# Fitting a minibinder to an AbrB/MazE/SpoVT family protein

The binder covers a largely helical surface of its target, an AbrB/MazE/SpoVT family DNA-binding domain-containing protein. Leucines, isoleucines and valines line this surface, with charged side chains along its edges. The binder has 88 residues and three helices.

Target sequence: MPIVKIGRSRQITIPKKLFDALALKEGDYVEVERRGNRIILTPKLLLDREEAKAELFKLIDRIRKRNEDLRPEEVEEIIAEALEEVRAKKR

Starting binder: SEELEEKINKLYEIAFKYLKKFEELIESEDDSEEKLEKAFEYAKLMHKKLKEAAEGDEELFEEFRKYFHLIIVDFFVQRRRKRRRKKQ

In silico complex, binder last:
């Protein structure tokens, strides 16, 4: 359990392990709230609604194009391989 | 309505956020096993958050579940292609 020192101006450094676990990057935002005797940091995406929608559709379109020639049985095989790898590790 | 539009916008935000997470994961230097563990965790979280944001609107949820499926499939397809290139 990492312990961090509060610095000047109420600053703290988010430990790298926690930062990476939340998939945060420098420049990202967090929403901050107090809950009892805790302060909760929640990653916050700050995109205009139309920008997020447009970017999603552009990326989905690219995904559809690059995978358009895959047969359903190929997709099932790929997913089954990945699941078996995970299950083998957890045994 | 404003309430419906806000709900739909939240669903788009979630889908985009997790699509970016999967893109980052495929490009990361993490080993293959760690990528798999993170991928399944991201998939569980994405599915949960989409279901919560849909607030029982099954038709709307099913629309976004299609994006979820496409994103997940693409991650595993890309992972398999990268592993095949290493064998060659």

All structures and binding effects described here are computed, not measured. Each mutant is built on, and compared with, the best design so far, called the incumbent. Mutations are always in the binder, and target residues are identified as such.

## 1. R80M+R81E

R80M+R81E is a poorer predicted binder than the starting design. In helix 3, R80 forms salt bridges with target E77 and E81 and rests against I78, while R81 grazes target R66, N67 and L70. The mutant cannot be placed reliably, so its contacts offer no explanation.

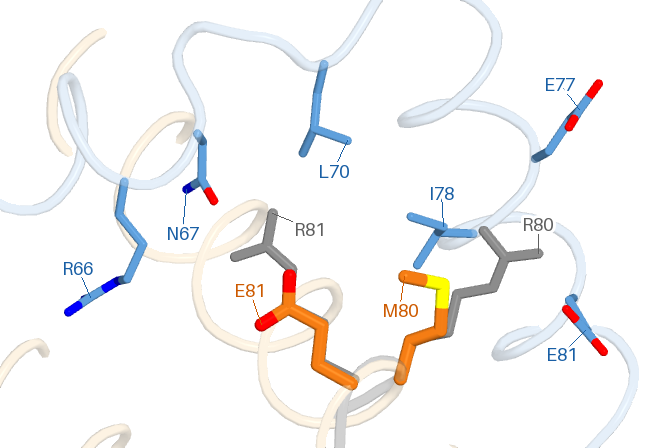
R80M+R81E near target R66, N67, L70, E77, I78 and E81, with old side chains gray, new ones orange and target residues blue. Each close-up shows one of several predicted models, with close polar atoms joined by dashes; a bond that most other predictions lack is treated as absent in the text.

## 2. E24R+Y42T+F76T

The model makes E24R+Y42T+F76T a poorer binder. Neither E24 nor Y42 has a steady partner, but the new R24 approaches the like charge of target K25. Replacing F76 with threonine trades an aromatic contact with target A82 for one with I78, and binder L36 loses target E85 and V86. Repulsion and lost packing may both contribute.

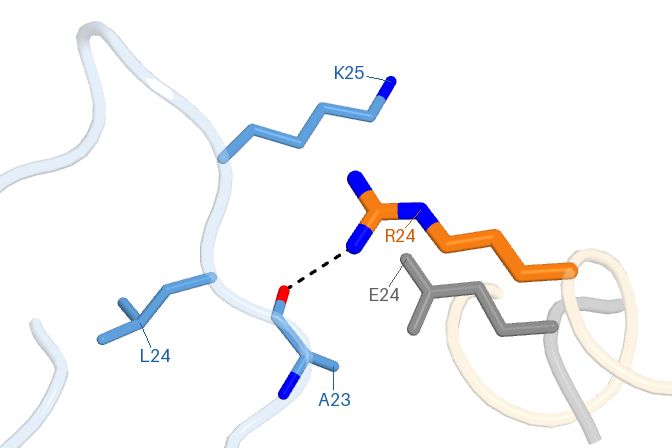
E24R beside target A23, L24 and K25.

## 3. N9P+E13A

N9P+E13A leaves predicted binding about the same. In helix 1, proline gives up N9's contact with target R49, and alanine loses a faint one with target L45. Binder I8 now meets R49, perhaps compensating.

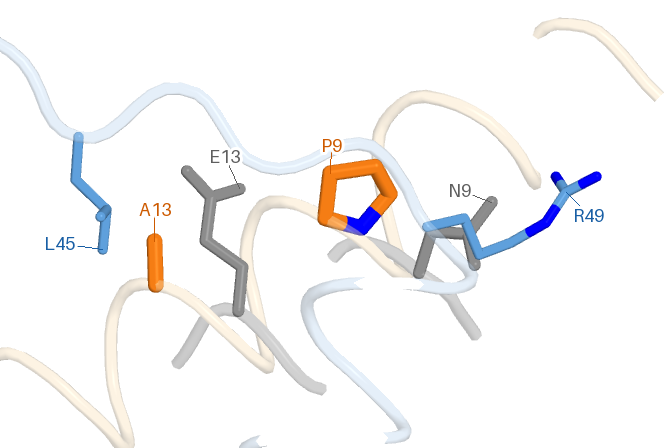
N9P+E13A with target L45 and R49.

## 4. F40K+Y67D

With F40K+Y67D, the design is a poorer predicted binder. F40, in helix 2, covers target A82, L83 and V86; lysine abandons that patch and sits near the positive target K90. D67 keeps target I60 but loses the tyrosine's contact with F57. Both mutations put charge where a ring met nonpolar surface, a plausible cost.

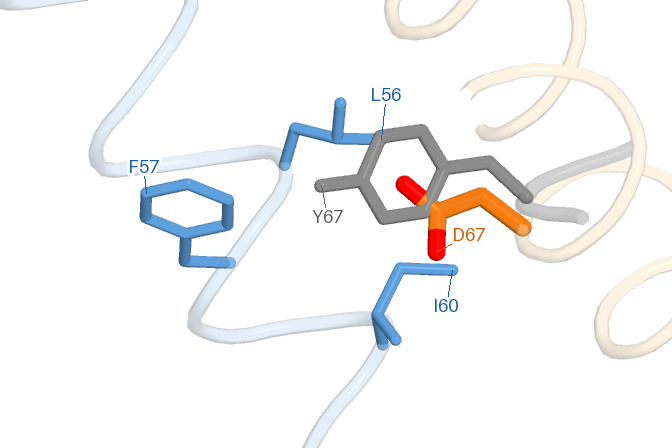
Y67D facing target L56, F57 and I60.

## 5. E6Q+I71Y+Q78N

E6Q+I71Y+Q78N is a far poorer predicted binder. In the incumbent, E6 pairs with target R49, I71 lies against target I60, and Q78 brushes target R66. Glutamine removes a charge and tyrosine may crowd the interface, but without a trustworthy model of the complex the cause stays open.

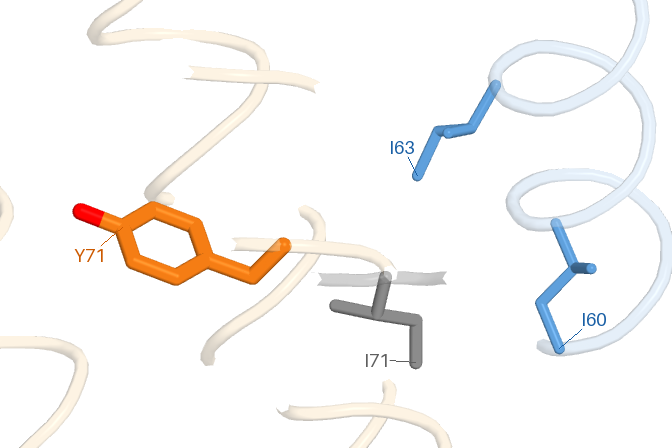
I71Y next to target I60 and I63.

## 6. N9Y+F16I

N9Y+F16I is a better predicted binder and becomes the incumbent. Where N9 meets only target R49, Y9 spreads across L47, D48, R49 and A52 and hydrogen-bonds to the L47 backbone. Tyrosine offers both a broad ring and a hydroxyl, which seems to suit this junction of loop and helix.

The smaller I16 keeps target E55 and exchanges L45, L47 and L59 for A52 and L56, while binder K20 gains a salt bridge with E55. The two mutations' contributions cannot be separated.

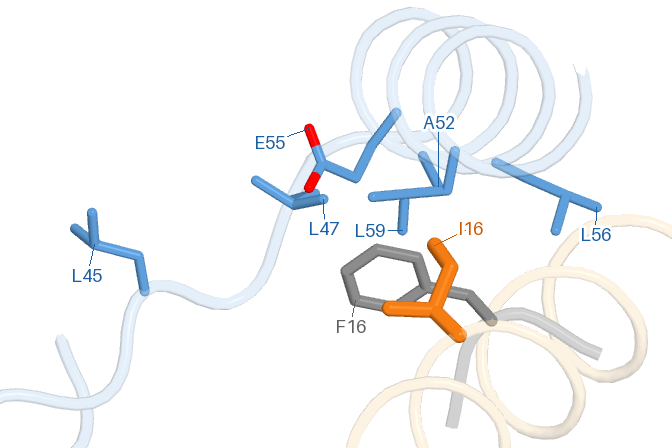
F16I among target L45, L47, A52, E55, L56 and L59.

## 7. Y12R+D74I

Y12R+D74I yields a poorer predicted binder. R12 keeps the tyrosine's contacts with target A52, K53 and L56, though it brings positive charge near K53. I74 still touches target I63 but cannot make the aspartate's salt bridge to R66 or hydrogen bond to N67. Those lost polar bonds are a plausible cause, though neither mutation is tested alone.

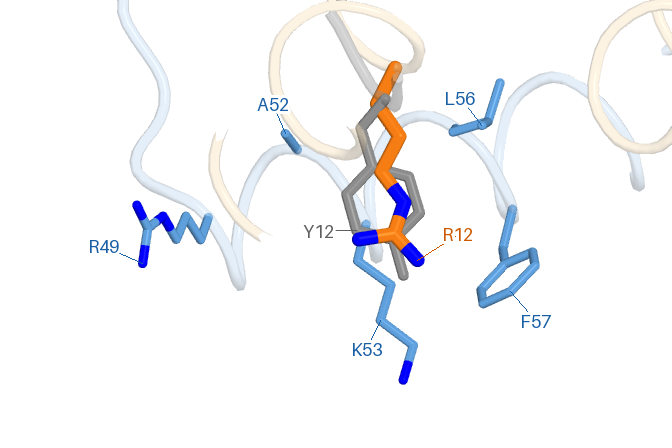
Y12R with target R49, A52, K53, L56 and F57.

## 8. E2M+R80Q

Predicted binding hardly moves with E2M+R80Q. Methionine loses only a marginal contact with target R49. Q80 stays against target I78 and replaces the salt bridge to E81 with a hydrogen bond, suggesting that position 80 can do without a positive charge. The incumbent stays.

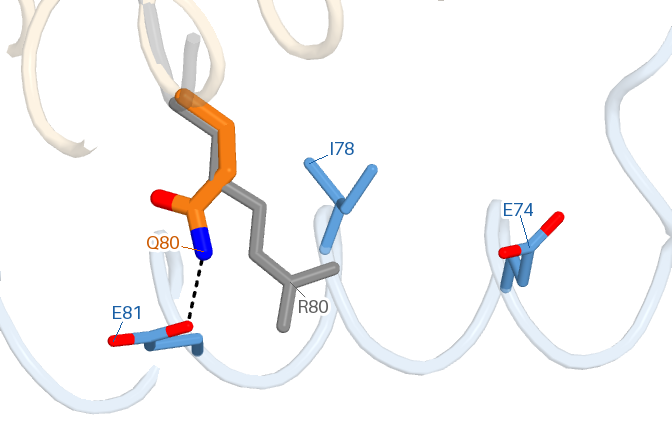
R80Q near target E74, I78 and E81.

## 9. Y9E+Y12L

Y9E+Y12L comes out as a poorer predicted binder. L12 preserves contact with target A52, K53 and L56. E9, however, only skims target R49, surrendering the tyrosine's packing and its bond to the L47 backbone. An opposite charge near R49 appears to be a weak substitute for that fit.

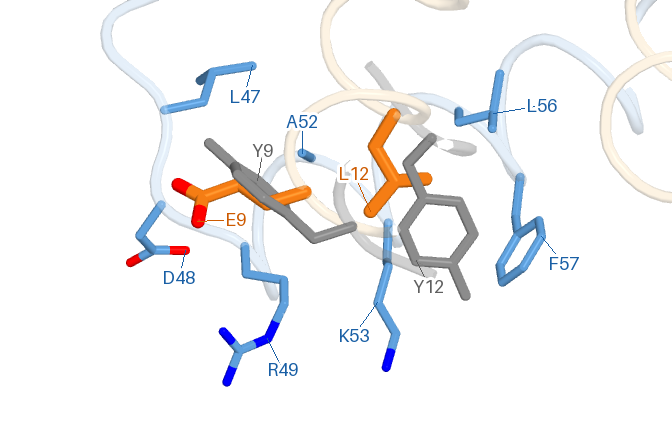
Y9E+Y12L along target L47, D48, R49, A52, K53 and L56.

## 10. V77W+R81Y

The pair V77W+R81Y makes a poorer predicted binder. W77 adds target I78 to the valine's contact with L70, but binder R80 loses I78. Y81 finds no steady partner, whereas R81 lightly touches target R66, N67, D69 and L70. These modest shifts do not clearly explain the decline.

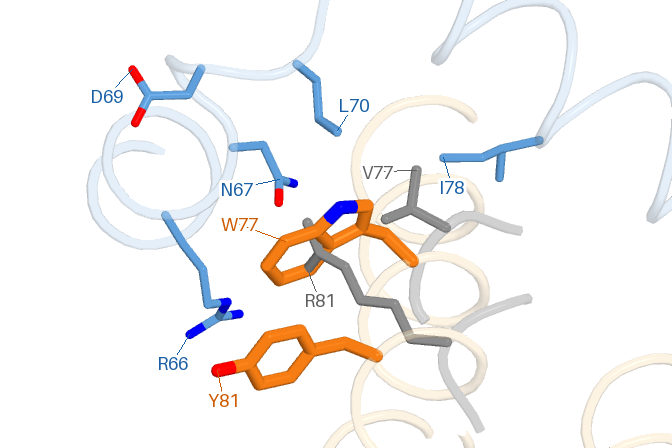
V77W+R81Y beside target R66, N67, D69, L70 and I78.

## 11. A15S+L36K

A15S+L36K is neither a better nor a poorer predicted binder, and is not kept. S15 touches target L56 just as alanine does. K36 loses the leucine's hold on target A82 and V86, and salt bridges to target E85 and K89 disappear. Binder F40 picks up A82, but the contacts do not fully explain this tolerance.

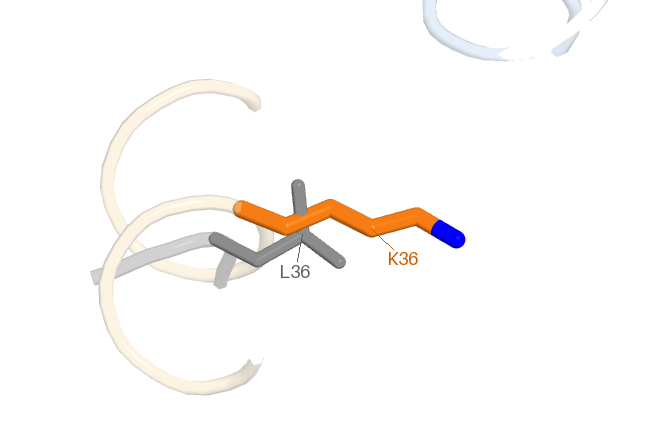
L36K, with the old binder overlaid on the new pose and no target residue near enough to draw.

## 12. E6D+Y12F

Though conservative, E6D+Y12F gives a poorer predicted binder. D6 forms a salt bridge with target R49, which E6 only grazes in the incumbent. F12, lacking the hydroxyl, keeps target K53 and L56 and exchanges A52 for F57. Nothing here clearly accounts for the loss.

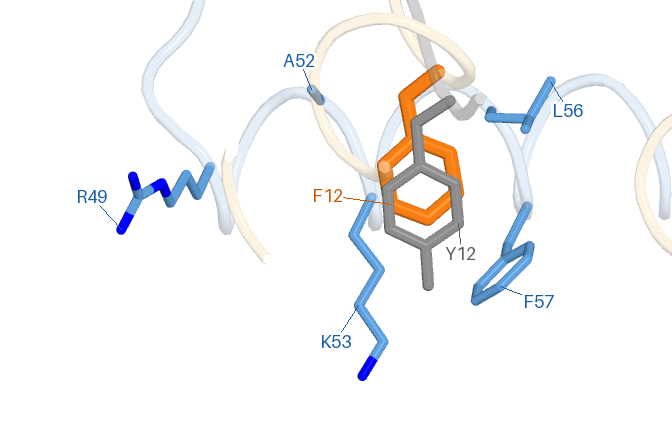
Y12F with target R49, A52, K53, L56 and F57.

## 13. Y12R+R80H

Y12R+R80H takes over as incumbent, being a better predicted binder. R12 again meets target A52, K53 and L56, presumably using its long aliphatic stem, despite the like charge of K53. H80 keeps target I78 but loses the salt bridge to E81.

The contacts do not explain the gain. Still, R12 evidently fits in an improved design, which casts more suspicion on D74I in mutant 7.

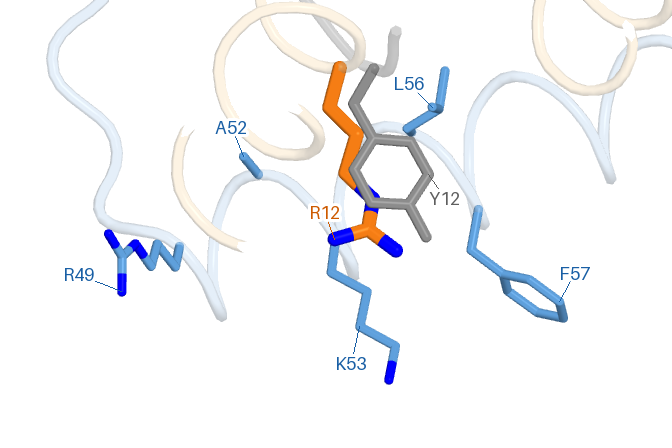
Y12R against target R49, A52, K53, L56 and F57.

## 14. Y9E+R12Y

Y9E+R12Y is a poorer predicted binder than the new incumbent. Restoring Y12 removes the like-charge pairing with target K53 and keeps the same packing partners. E9 makes only glancing contact with target L47, D48 and R49, without the backbone hydrogen bond, and binder E2 and E6 lose their salt bridges to R49. Both mutants carrying E9 decline, which suggests that Y9 matters.

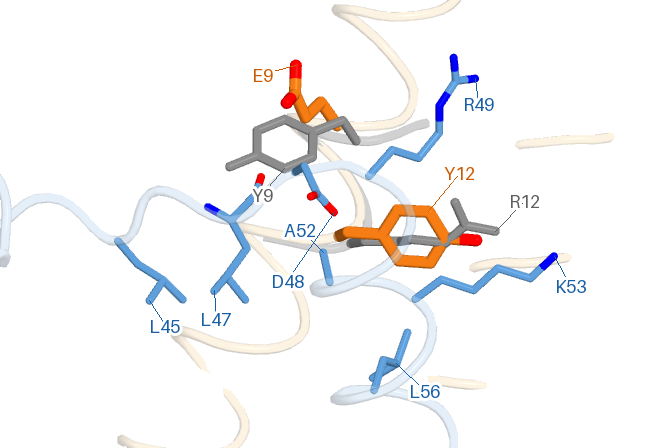
Y9E+R12Y near target L45, L47, D48, R49, A52, K53 and L56.

## 15. E33V+F64D

A far poorer predicted binder results from E33V+F64D. V33 still touches target K89 but loses the salt bridge, and binder Y9 loses its bond to target L47. F64 only brushes target L56, and D64 has no steady partner. Since mutant 11 tolerates losing the K89 bridge, the likelier problem may be D64, whose charge could disturb the binder's own packing.

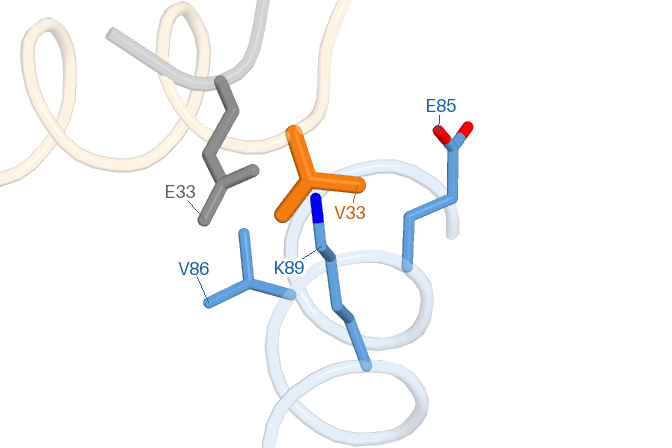
E33V facing target E85, V86 and K89.

## 16. L19Y+L70I+V77W

L19Y+L70I+V77W is a better predicted binder, and all three mutations are kept. Y19 retains the leucine's contacts with target L59 and I63 and adds a hydrogen bond to R62. I70 settles against target I60 and I63, which the binder's old leucine only grazes.

Where V77 meets just target L70, W77 spans N67, D69, L70, E74, V75 and I78 and hydrogen-bonds to D69. This is a much broader fit than in mutant 10, so the ring's benefit may depend on its neighbours, including the retained R81. No mutation can take sole credit.

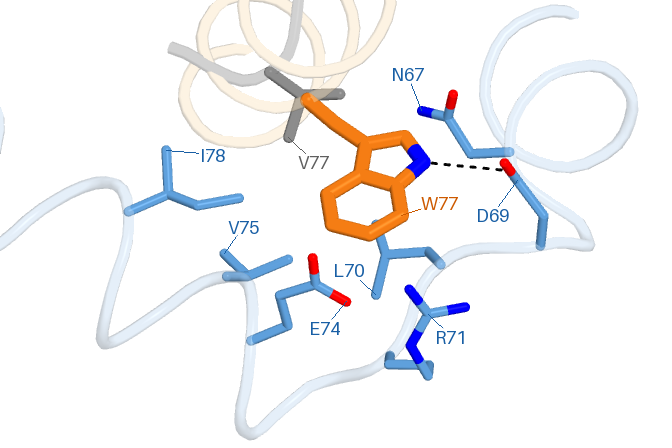
V77W among target N67, D69, L70, R71, E74, V75 and I78.

## What this target wants

The best design is mutant 16, a far better predicted binder than the start, with a confidently modelled interface. It carries N9Y+Y12R+F16I+L19Y+L70I+V77W+R80H.

Final binder: SEELEEKIYKLREIAIKYYKKFEELIESEDDSEEKLEKAFEYAKLMHKKLKEAAEGDEELFEEFRKYFHIIIVDFFWQRHRKRRRKKQ

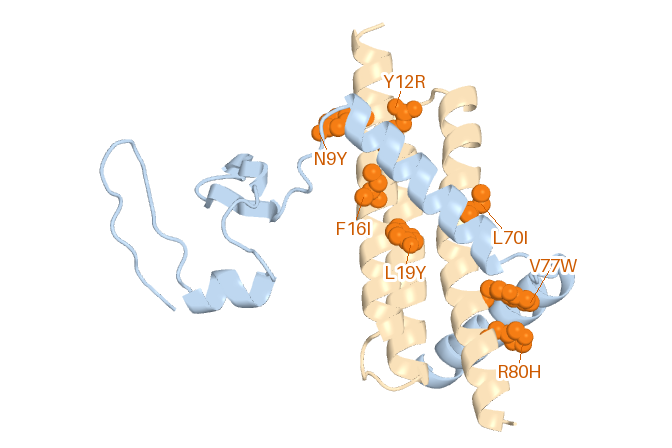
The final complex, with the target pale blue, the binder pale orange and side chains that differ from the start as orange spheres.

The predictions favor nonpolar coverage of the target's helices. Binder I16, Y19, Y67, I70 and I71 cover the stretch from target A52 to I63, while F40 and F76 meet target I79 and A82. Near the loops and polar edges, they favor rings that also donate hydrogen bonds: Y9 to the target L47 backbone, Y19 to target R62 and W77 to target D69.

Charged binder residues complete the interface: E2 and E6 pair with target R49, D74 with target R66, and R81 with target D69. Position 12 accommodates arginine, and position 80 accepts glutamine or histidine against target I78.

The predictions argue against glutamate at binder position 9, charges replacing the rings at 40, 64 and 67, a nonpolar residue at 74, and replacing R81. Each warning comes from combined mutations, so it applies most firmly to the combinations tried.